How do you grip a protein surface where oily rings, charged side chains and exposed backbone sit side by side? A binder has to cover the greasy parts while giving partners to any polar groups it buries. That is the problem posed by this site on a bacterial protein annotated as calpastatin.

The target sequence: MKDAYNLQRFVDAQQPLFQQVLTELEAGQKRSHWMWFVFPQIQGLGRSDTARHYAITDLDEARAYLQHPVLGPRLEQCAAIIAPQVERSARQIFSSPDDMKLHSSMTLFSIAAPERPVFQKVLDTFFGGERDAMTVNLLSR

The starting design, a 92-residue minibinder: PSEVYKKQMELLEKFKKERDKKYLREIIELVEKEAKKASTEVLEEMIKAAEEVVKFAKEAEDLKGDKEIEKLILHISMLIDLVDYILRKRAQ

In silico complex, binder last:
């Protein structure tokens, strides 16, 4: 089937380092730079060309991402690993600004797939259950 | 332009000429050191200089496939996003 959103860009970026991503998340300490293509966020938030390249354009792309046979399970796995880590803040795990990227990403996917509870669980653990206002605003445009 | 911007561009020109990864590491160190204390105007200049580094590395065919350079460019991209985040917080 045709990849209307070029989701392959995420598969390609993740392929050489996804096991390292899991290791860092399980340890509760992100140590390398992969946030843009592992926890994607809505377009309009990042300045760098890398942030723009991996930006999700709208809810339809976010849903397609979750339906992707590789990317959807990977995002749920990553979220499931960190959701129970109640002893650490998002800032302690991800540092700035990646803690804010986590907030944006989990807001986006919680709205895209409310039937998948893991994204809201991350919001509950790290952000008091609150959505990222900038993401909500950008989605309503 | 600020002295920080001039130093960033100097290091980029050395990297362009010599291809030595140490200049990318020096750019990273400089931006990390200055980001917390620089004025808004200097931060805006710092982003523009960092964007030129990423643009050069993306366009340079001889650098493609070099994993260490790719990691350094991702680090610089993270610093662009960090400085932009600082600017956004100051604007609130």

All structures and binding effects here are computed, and would take experiments to confirm. Each mutant is built on, and compared with, the best design so far, called the template. Changes are always in the binder, which meets the target through helices 3 and 4.

## Two smaller side chains

Leu74Val with Tyr85Thr makes a better binder: agree or disagree? Disagree; predicted binding is far worse. Val74 still touches the target's Trp36 and adds His33, but Thr85 keeps only Met100 of the tyrosine's two target partners, losing Pro97. Two hydrogen bonds disappear elsewhere, and either change could be responsible.

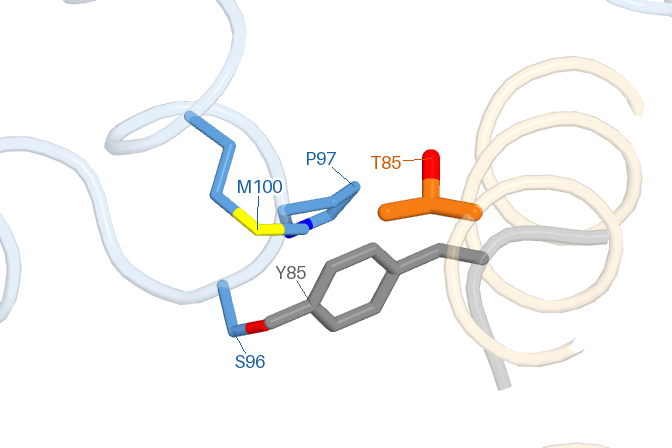
Tyr85Thr beside target Ser96, Pro97 and Met100, with the old side chain gray, the new one orange and target residues blue. Only one of the repeated predictions is pictured each time, with dashes for its possible hydrogen bonds; the text counts only contacts that most of the models share.

## Methionine at 80

Gain, loss or no change from Ile80Met? A predicted loss. Isoleucine rests against the target's Arg47 and Ser48, while methionine touches only Ser48, and the binder's Asp81 loses its hydrogen bonds to their backbone. Isoleucine's compact shape may fit this loop better.

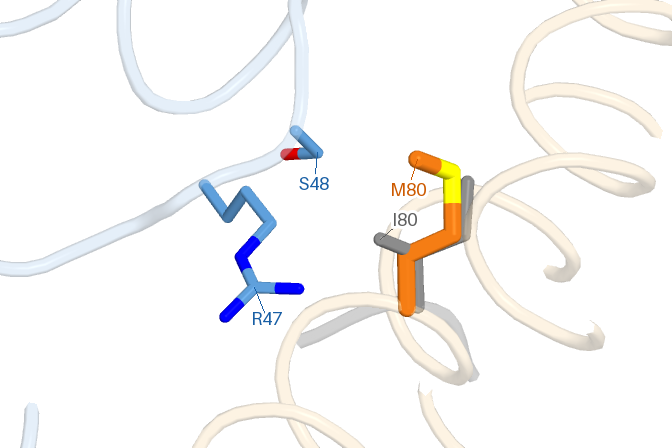
Ile80Met beside target Arg47 and Ser48.

## Histidine at 78

Should Met78His be a priority to make? Yes; predicted binding rises, and this mutant becomes the template. Both side chains lie against the target's His33 and Trp36, so the contacts don't explain the gain. Perhaps a flat, polar ring suits those rings better than a flexible chain does.

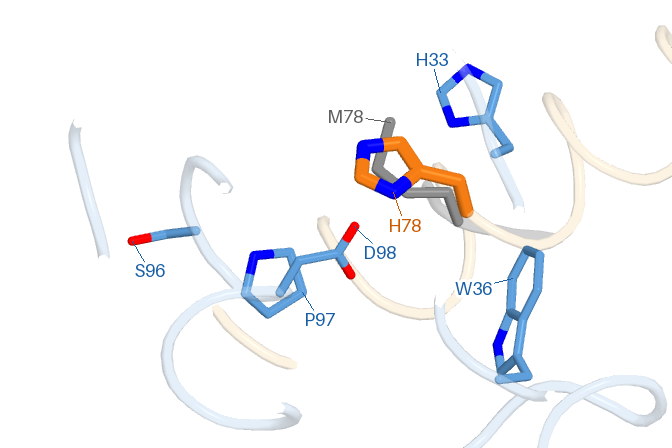
Met78His with target His33, Trp36 and Pro97.

## Valine at 74

Does binding survive Leu74Val alone intact? No, it is predicted to weaken sharply. In this template, leucine spans the target's Trp36 and Phe37. The shorter valine misses Phe37, and the binder's Ser77 loses its hydrogen bond to target Thr50. Reach seems to matter on this aromatic patch.

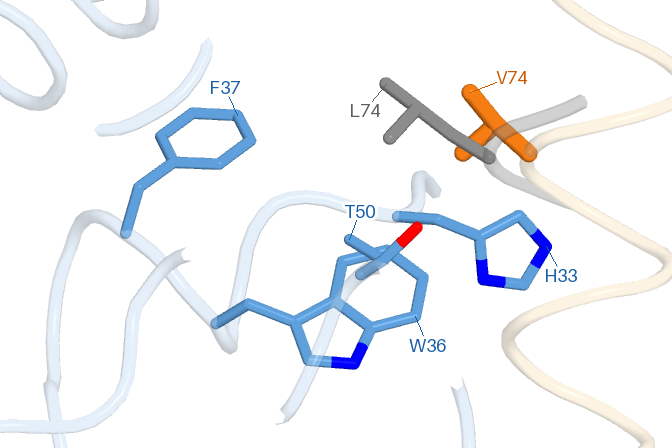
Leu74Val among target His33, Trp36, Phe37 and Thr50.

## Two larger side chains

Is binding enhanced by Leu74Arg with Ser77Tyr? No, it is greatly diminished in the model. Arginine hydrogen-bonds to the target's His33 backbone but leaves Trp36, while tyrosine lies against target Thr50 without serine's hydrogen bond. Charge on an oily patch or crowding could each explain the drop.

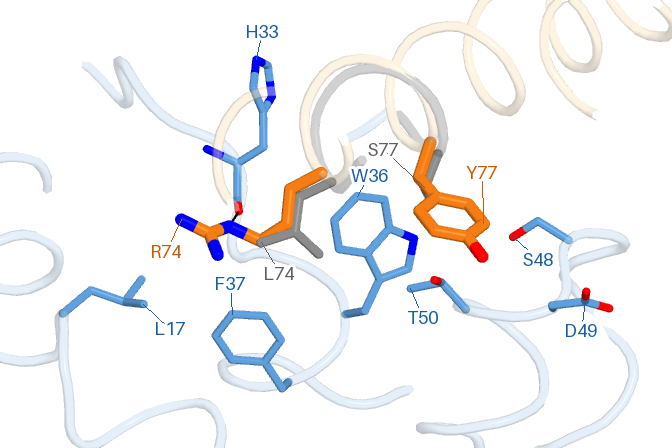
Leu74Arg and Ser77Tyr with target His33, Trp36, Phe37 and Thr50.

## Tryptophan at 81

Asp81Trp improves on the template: agree or disagree? Disagree; it is expected to bind far worse. Aspartate hydrogen-bonds to the target's Trp36, Ser48 and loop backbone, and forms a salt bridge with its Lys101. A bulky, neutral ring cannot reproduce that network, and the mutant cannot be placed reliably on the target.

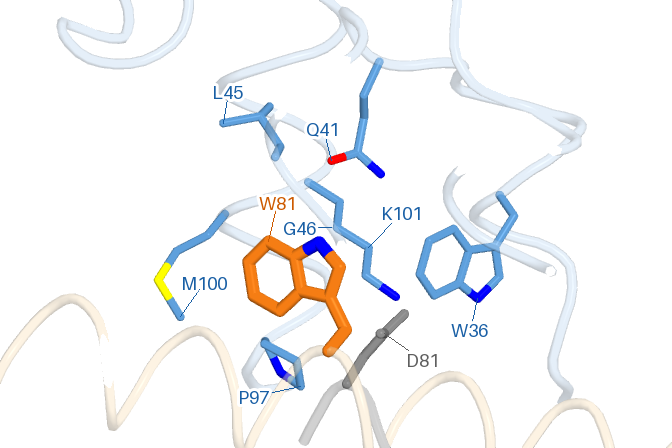
Asp81Trp near target Trp36, Leu45 and Lys101.

## Glutamine at 51, leucine at 80

Do Glu51Gln and Ile80Leu bring a gain, a loss or neither? A computed loss. Neutral glutamine gives up the salt bridge to the target's Arg47. Leucine also slips off Arg47, and the binder's Asp81 loses its bonds to the loop backbone. The echo of Ile80Met points toward position 80, without isolating it.

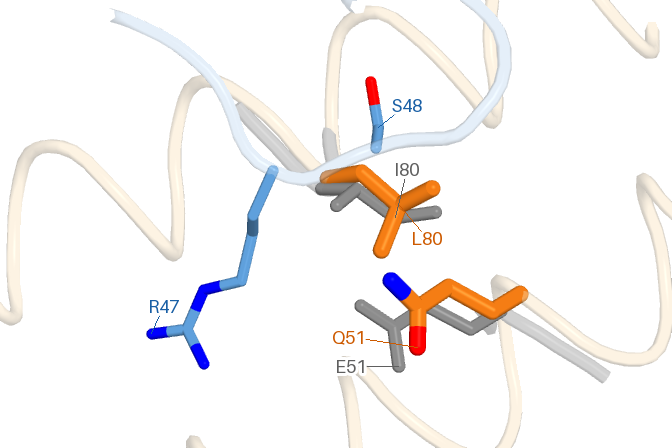
Glu51Gln and Ile80Leu beside target Arg47 and Ser48.

## Lysine at 77

Is Ser77Lys worth prioritizing? No; predicted binding falls steeply. Lysine keeps serine's contacts with target Trp36 and Thr50, and even adds a salt bridge to Asp49, so the contacts don't explain the result. There may be a cost to confining a long, charged chain where serine sat.

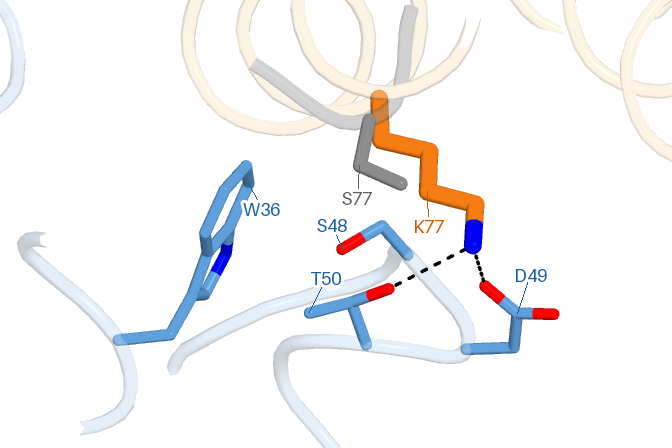
Ser77Lys with target Trp36, Ser48, Asp49 and Thr50.

## Serine at 78, glutamine at 88

Does binding withstand His78Ser with Arg88Gln? No, modelled binding weakens greatly. Serine still touches the target's His33 and Trp36, adding a hydrogen bond to His33, while glutamine loses arginine's glancing contact with target Leu45. Removing the histidine ring is a plausible cause, though the two effects cannot be separated.

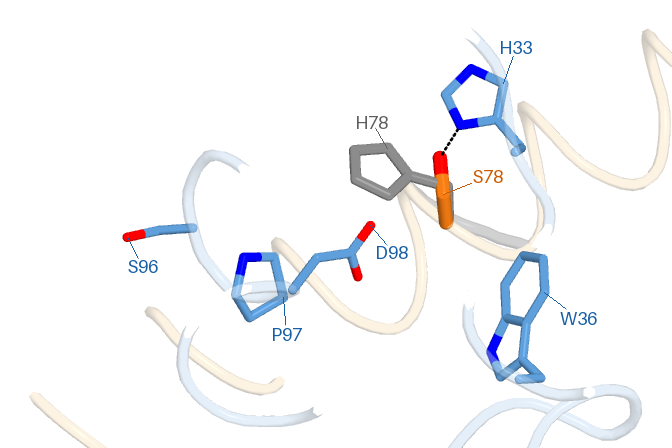
His78Ser beside target His33, Trp36 and Pro97.

## Isoleucine at 74, glutamate at 82

Do Leu74Ile and Leu82Glu enhance binding? No, predicted binding is much diminished. Isoleucine trades the target's Phe37 for His33, and glutamate puts a charge against the target's nonpolar Pro97, where leucine rested. Both could hurt.

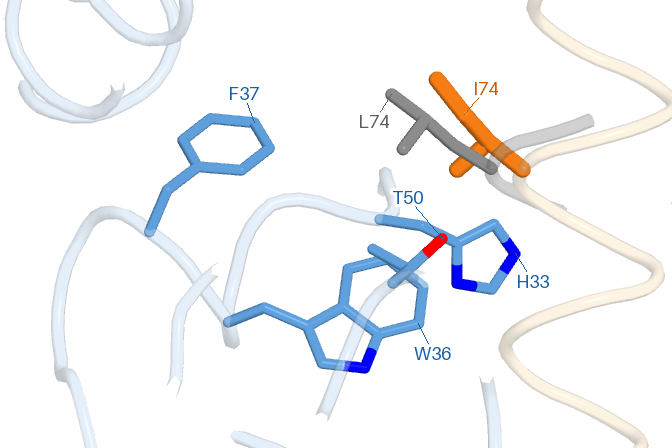
Leu74Ile among target His33, Trp36, Phe37 and Thr50.

## A charge reversal at 51

Glu51Lys binds better than the template: agree or disagree? Disagree; the prediction is about equal. The salt bridge to target Arg47 gives way to a backbone hydrogen bond, and lysine sits near the target's like-charged Arg52. The binder's Glu44 and Asp84 now pair with Arg47, which may compensate.

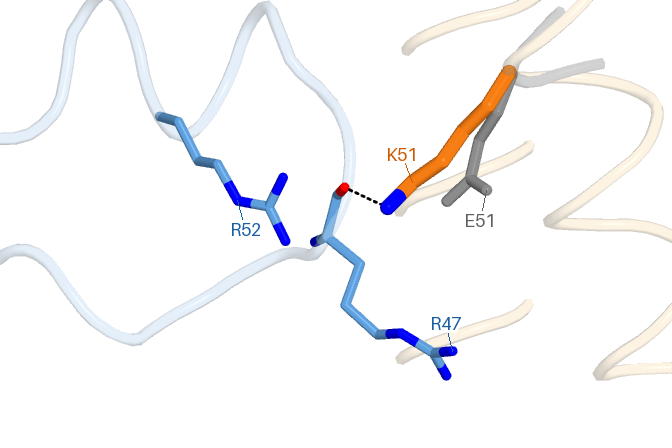
Glu51Lys near target Arg47 and Arg52.

## Isoleucine at 74, tyrosine at 78

Gain, loss or no change from Leu74Ile with His78Tyr? A large predicted loss. Tyrosine keeps histidine's partners and also reaches the target's Pro97 and Ser96 backbone, but isoleucine again misses target Phe37. That recurring gap casts suspicion on position 74, although tyrosine's bulk may contribute.

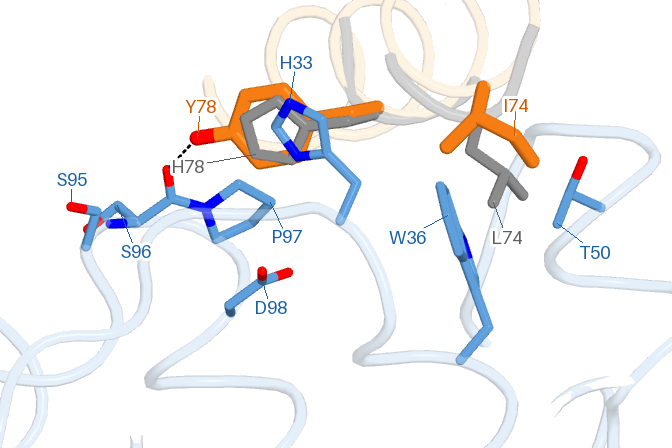
Leu74Ile and His78Tyr with target His33, Trp36, Ser96 and Pro97.

## Leucine at 85

Should Tyr85Leu move up the queue? There is no particular reason; expected binding is unchanged, and tyrosine stays. Leucine holds on to the target's Pro97 and swaps Ser96 for Met100. Nonpolar bulk seems sufficient here, with or without a ring.

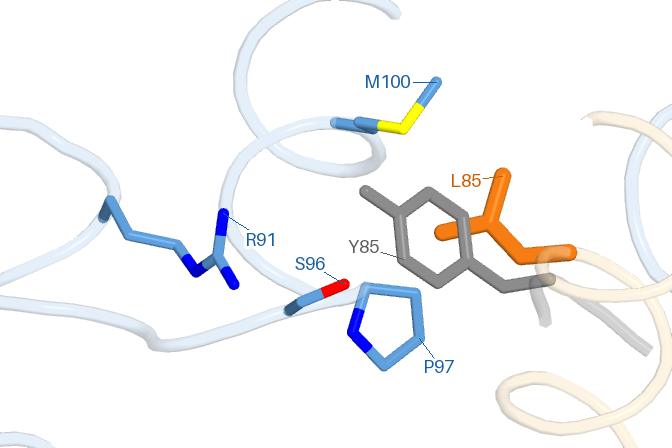
Tyr85Leu beside target Ser96, Pro97 and Met100.

## Leucine at 81

Does binding come through Asp81Leu intact? No, it is predicted to weaken severely, and no trustworthy bound arrangement emerges. Leucine is close to aspartate in size but can neither hydrogen-bond to target Trp36 and Ser48 nor pair with Lys101. Together with the tryptophan mutant, this suggests that the carboxylate itself matters.

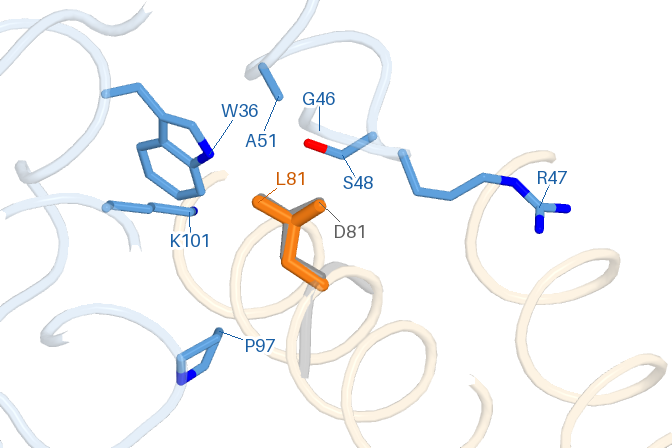
Asp81Leu, laid onto the template's pose, with target Trp36, Arg47, Ser48 and Lys101.

## Valine at 47

Is binding enhanced by Ile47Val? No, it is essentially unaltered in the model, and the template stands. Either side chain leans from helix 3 onto the target's Arg47, so isoleucine's extra carbon appears dispensable.

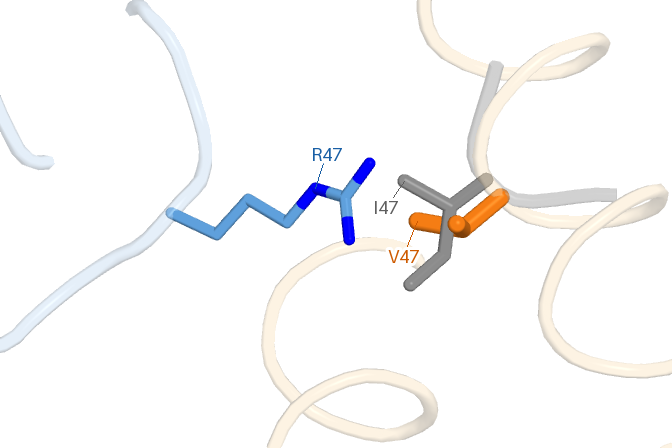
Ile47Val beside target Arg47.

## Asparagine at 75

His75Asn makes a better binder: agree or disagree? Disagree; computed binding is about equal, so histidine stays. Asparagine keeps the contact with target His33 and adds a hydrogen bond to it, which may merely replace one made with water.

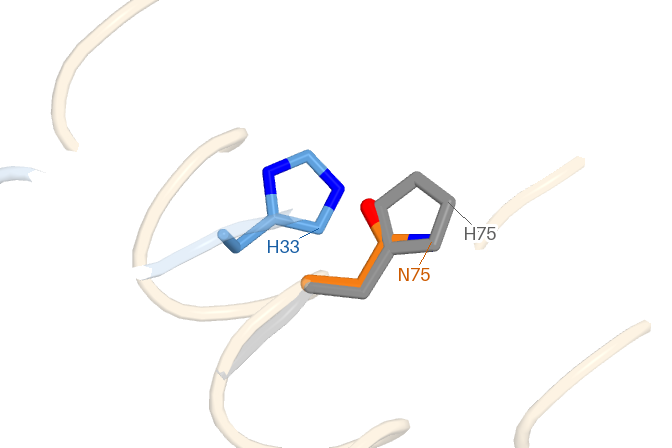
His75Asn beside target His33.

## Glutamate at 48, phenylalanine at 70

Are Lys48Glu and Glu70Phe together a gain, a loss or neither? A predicted gain, and both enter the template. Neither original residue has a steady target partner. Phenylalanine now nestles against the target's Ala13, Pro16, Leu17 and Phe37, extending the interface over a nonpolar patch. That is the likelier cause, but Glu48, though still out of contact, could act through its charge.

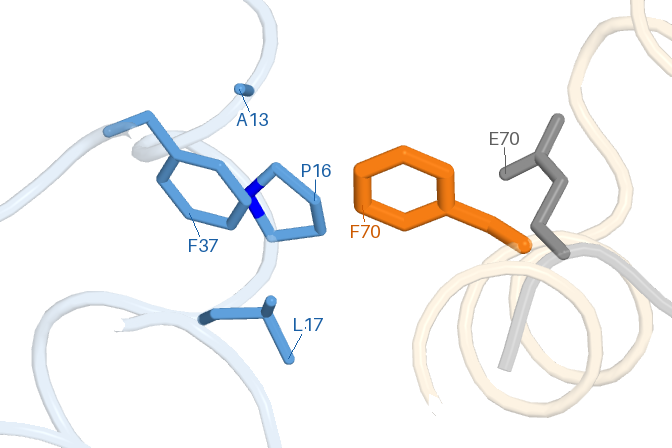
Glu70Phe with target Ala13, Pro16, Leu17 and Phe37.

## Histidine at 71, leucine at 80

Does Lys71His with Ile80Leu deserve priority? No; predicted binding falls. Histidine only grazes the target's Leu17, where lysine lay, and the binder's Phe70 loses that partner too. Leucine keeps isoleucine's contact with target Ser48. The newly covered patch may be loosening, though either change could be at fault.

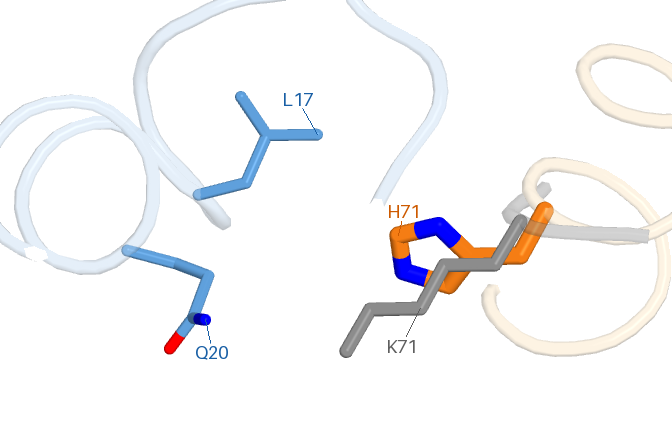
Lys71His beside target Leu17 and Gln20.

## What this target wants

The best design carries Lys48Glu, Glu70Phe and Met78His. Its interface is confidently modelled, and it is predicted to bind far better than the starting design.

Its sequence: PSEVYKKQMELLEKFKKERDKKYLREIIELVEKEAKKASTEVLEEMIEAAEEVVKFAKEAEDLKGDKEIFKLILHISHLIDLVDYILRKRAQ

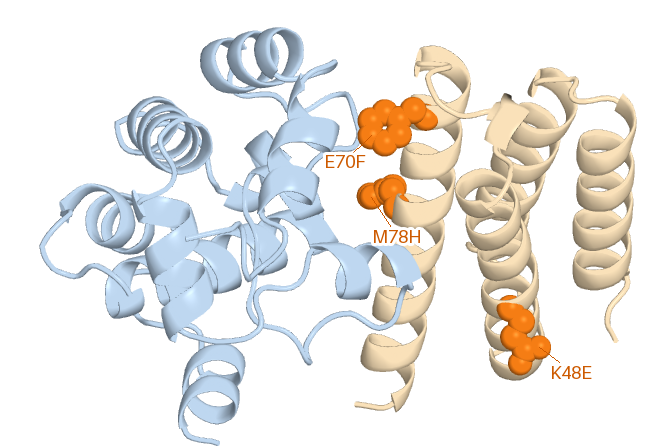
The final complex, with the target pale blue, the binder pale orange and side chains that differ from the start as orange spheres.

The predictions favor an interface carried by helix 4. Its polar anchor is Asp81, facing the target's Trp36, Ser48 and Lys101. Around the target's aromatic rings, they favor leucine at 74 for reach, a small serine at 77 and histidine at 78. Phe70, tested only alongside Glu48, covers the neighboring oily patch, and isoleucine remains the preferred choice at 80. Binder positions 47, 51, 75 and 85 each tolerate at least one alternative.

Avoid replacing the carboxylate at 81 with a hydrophobic group, shortening the reach of 74, or putting a long side chain at 77. Be wary, too, of chasing extra hydrogen bonds and salt bridges, since several mutants gain them with no improvement in predicted binding.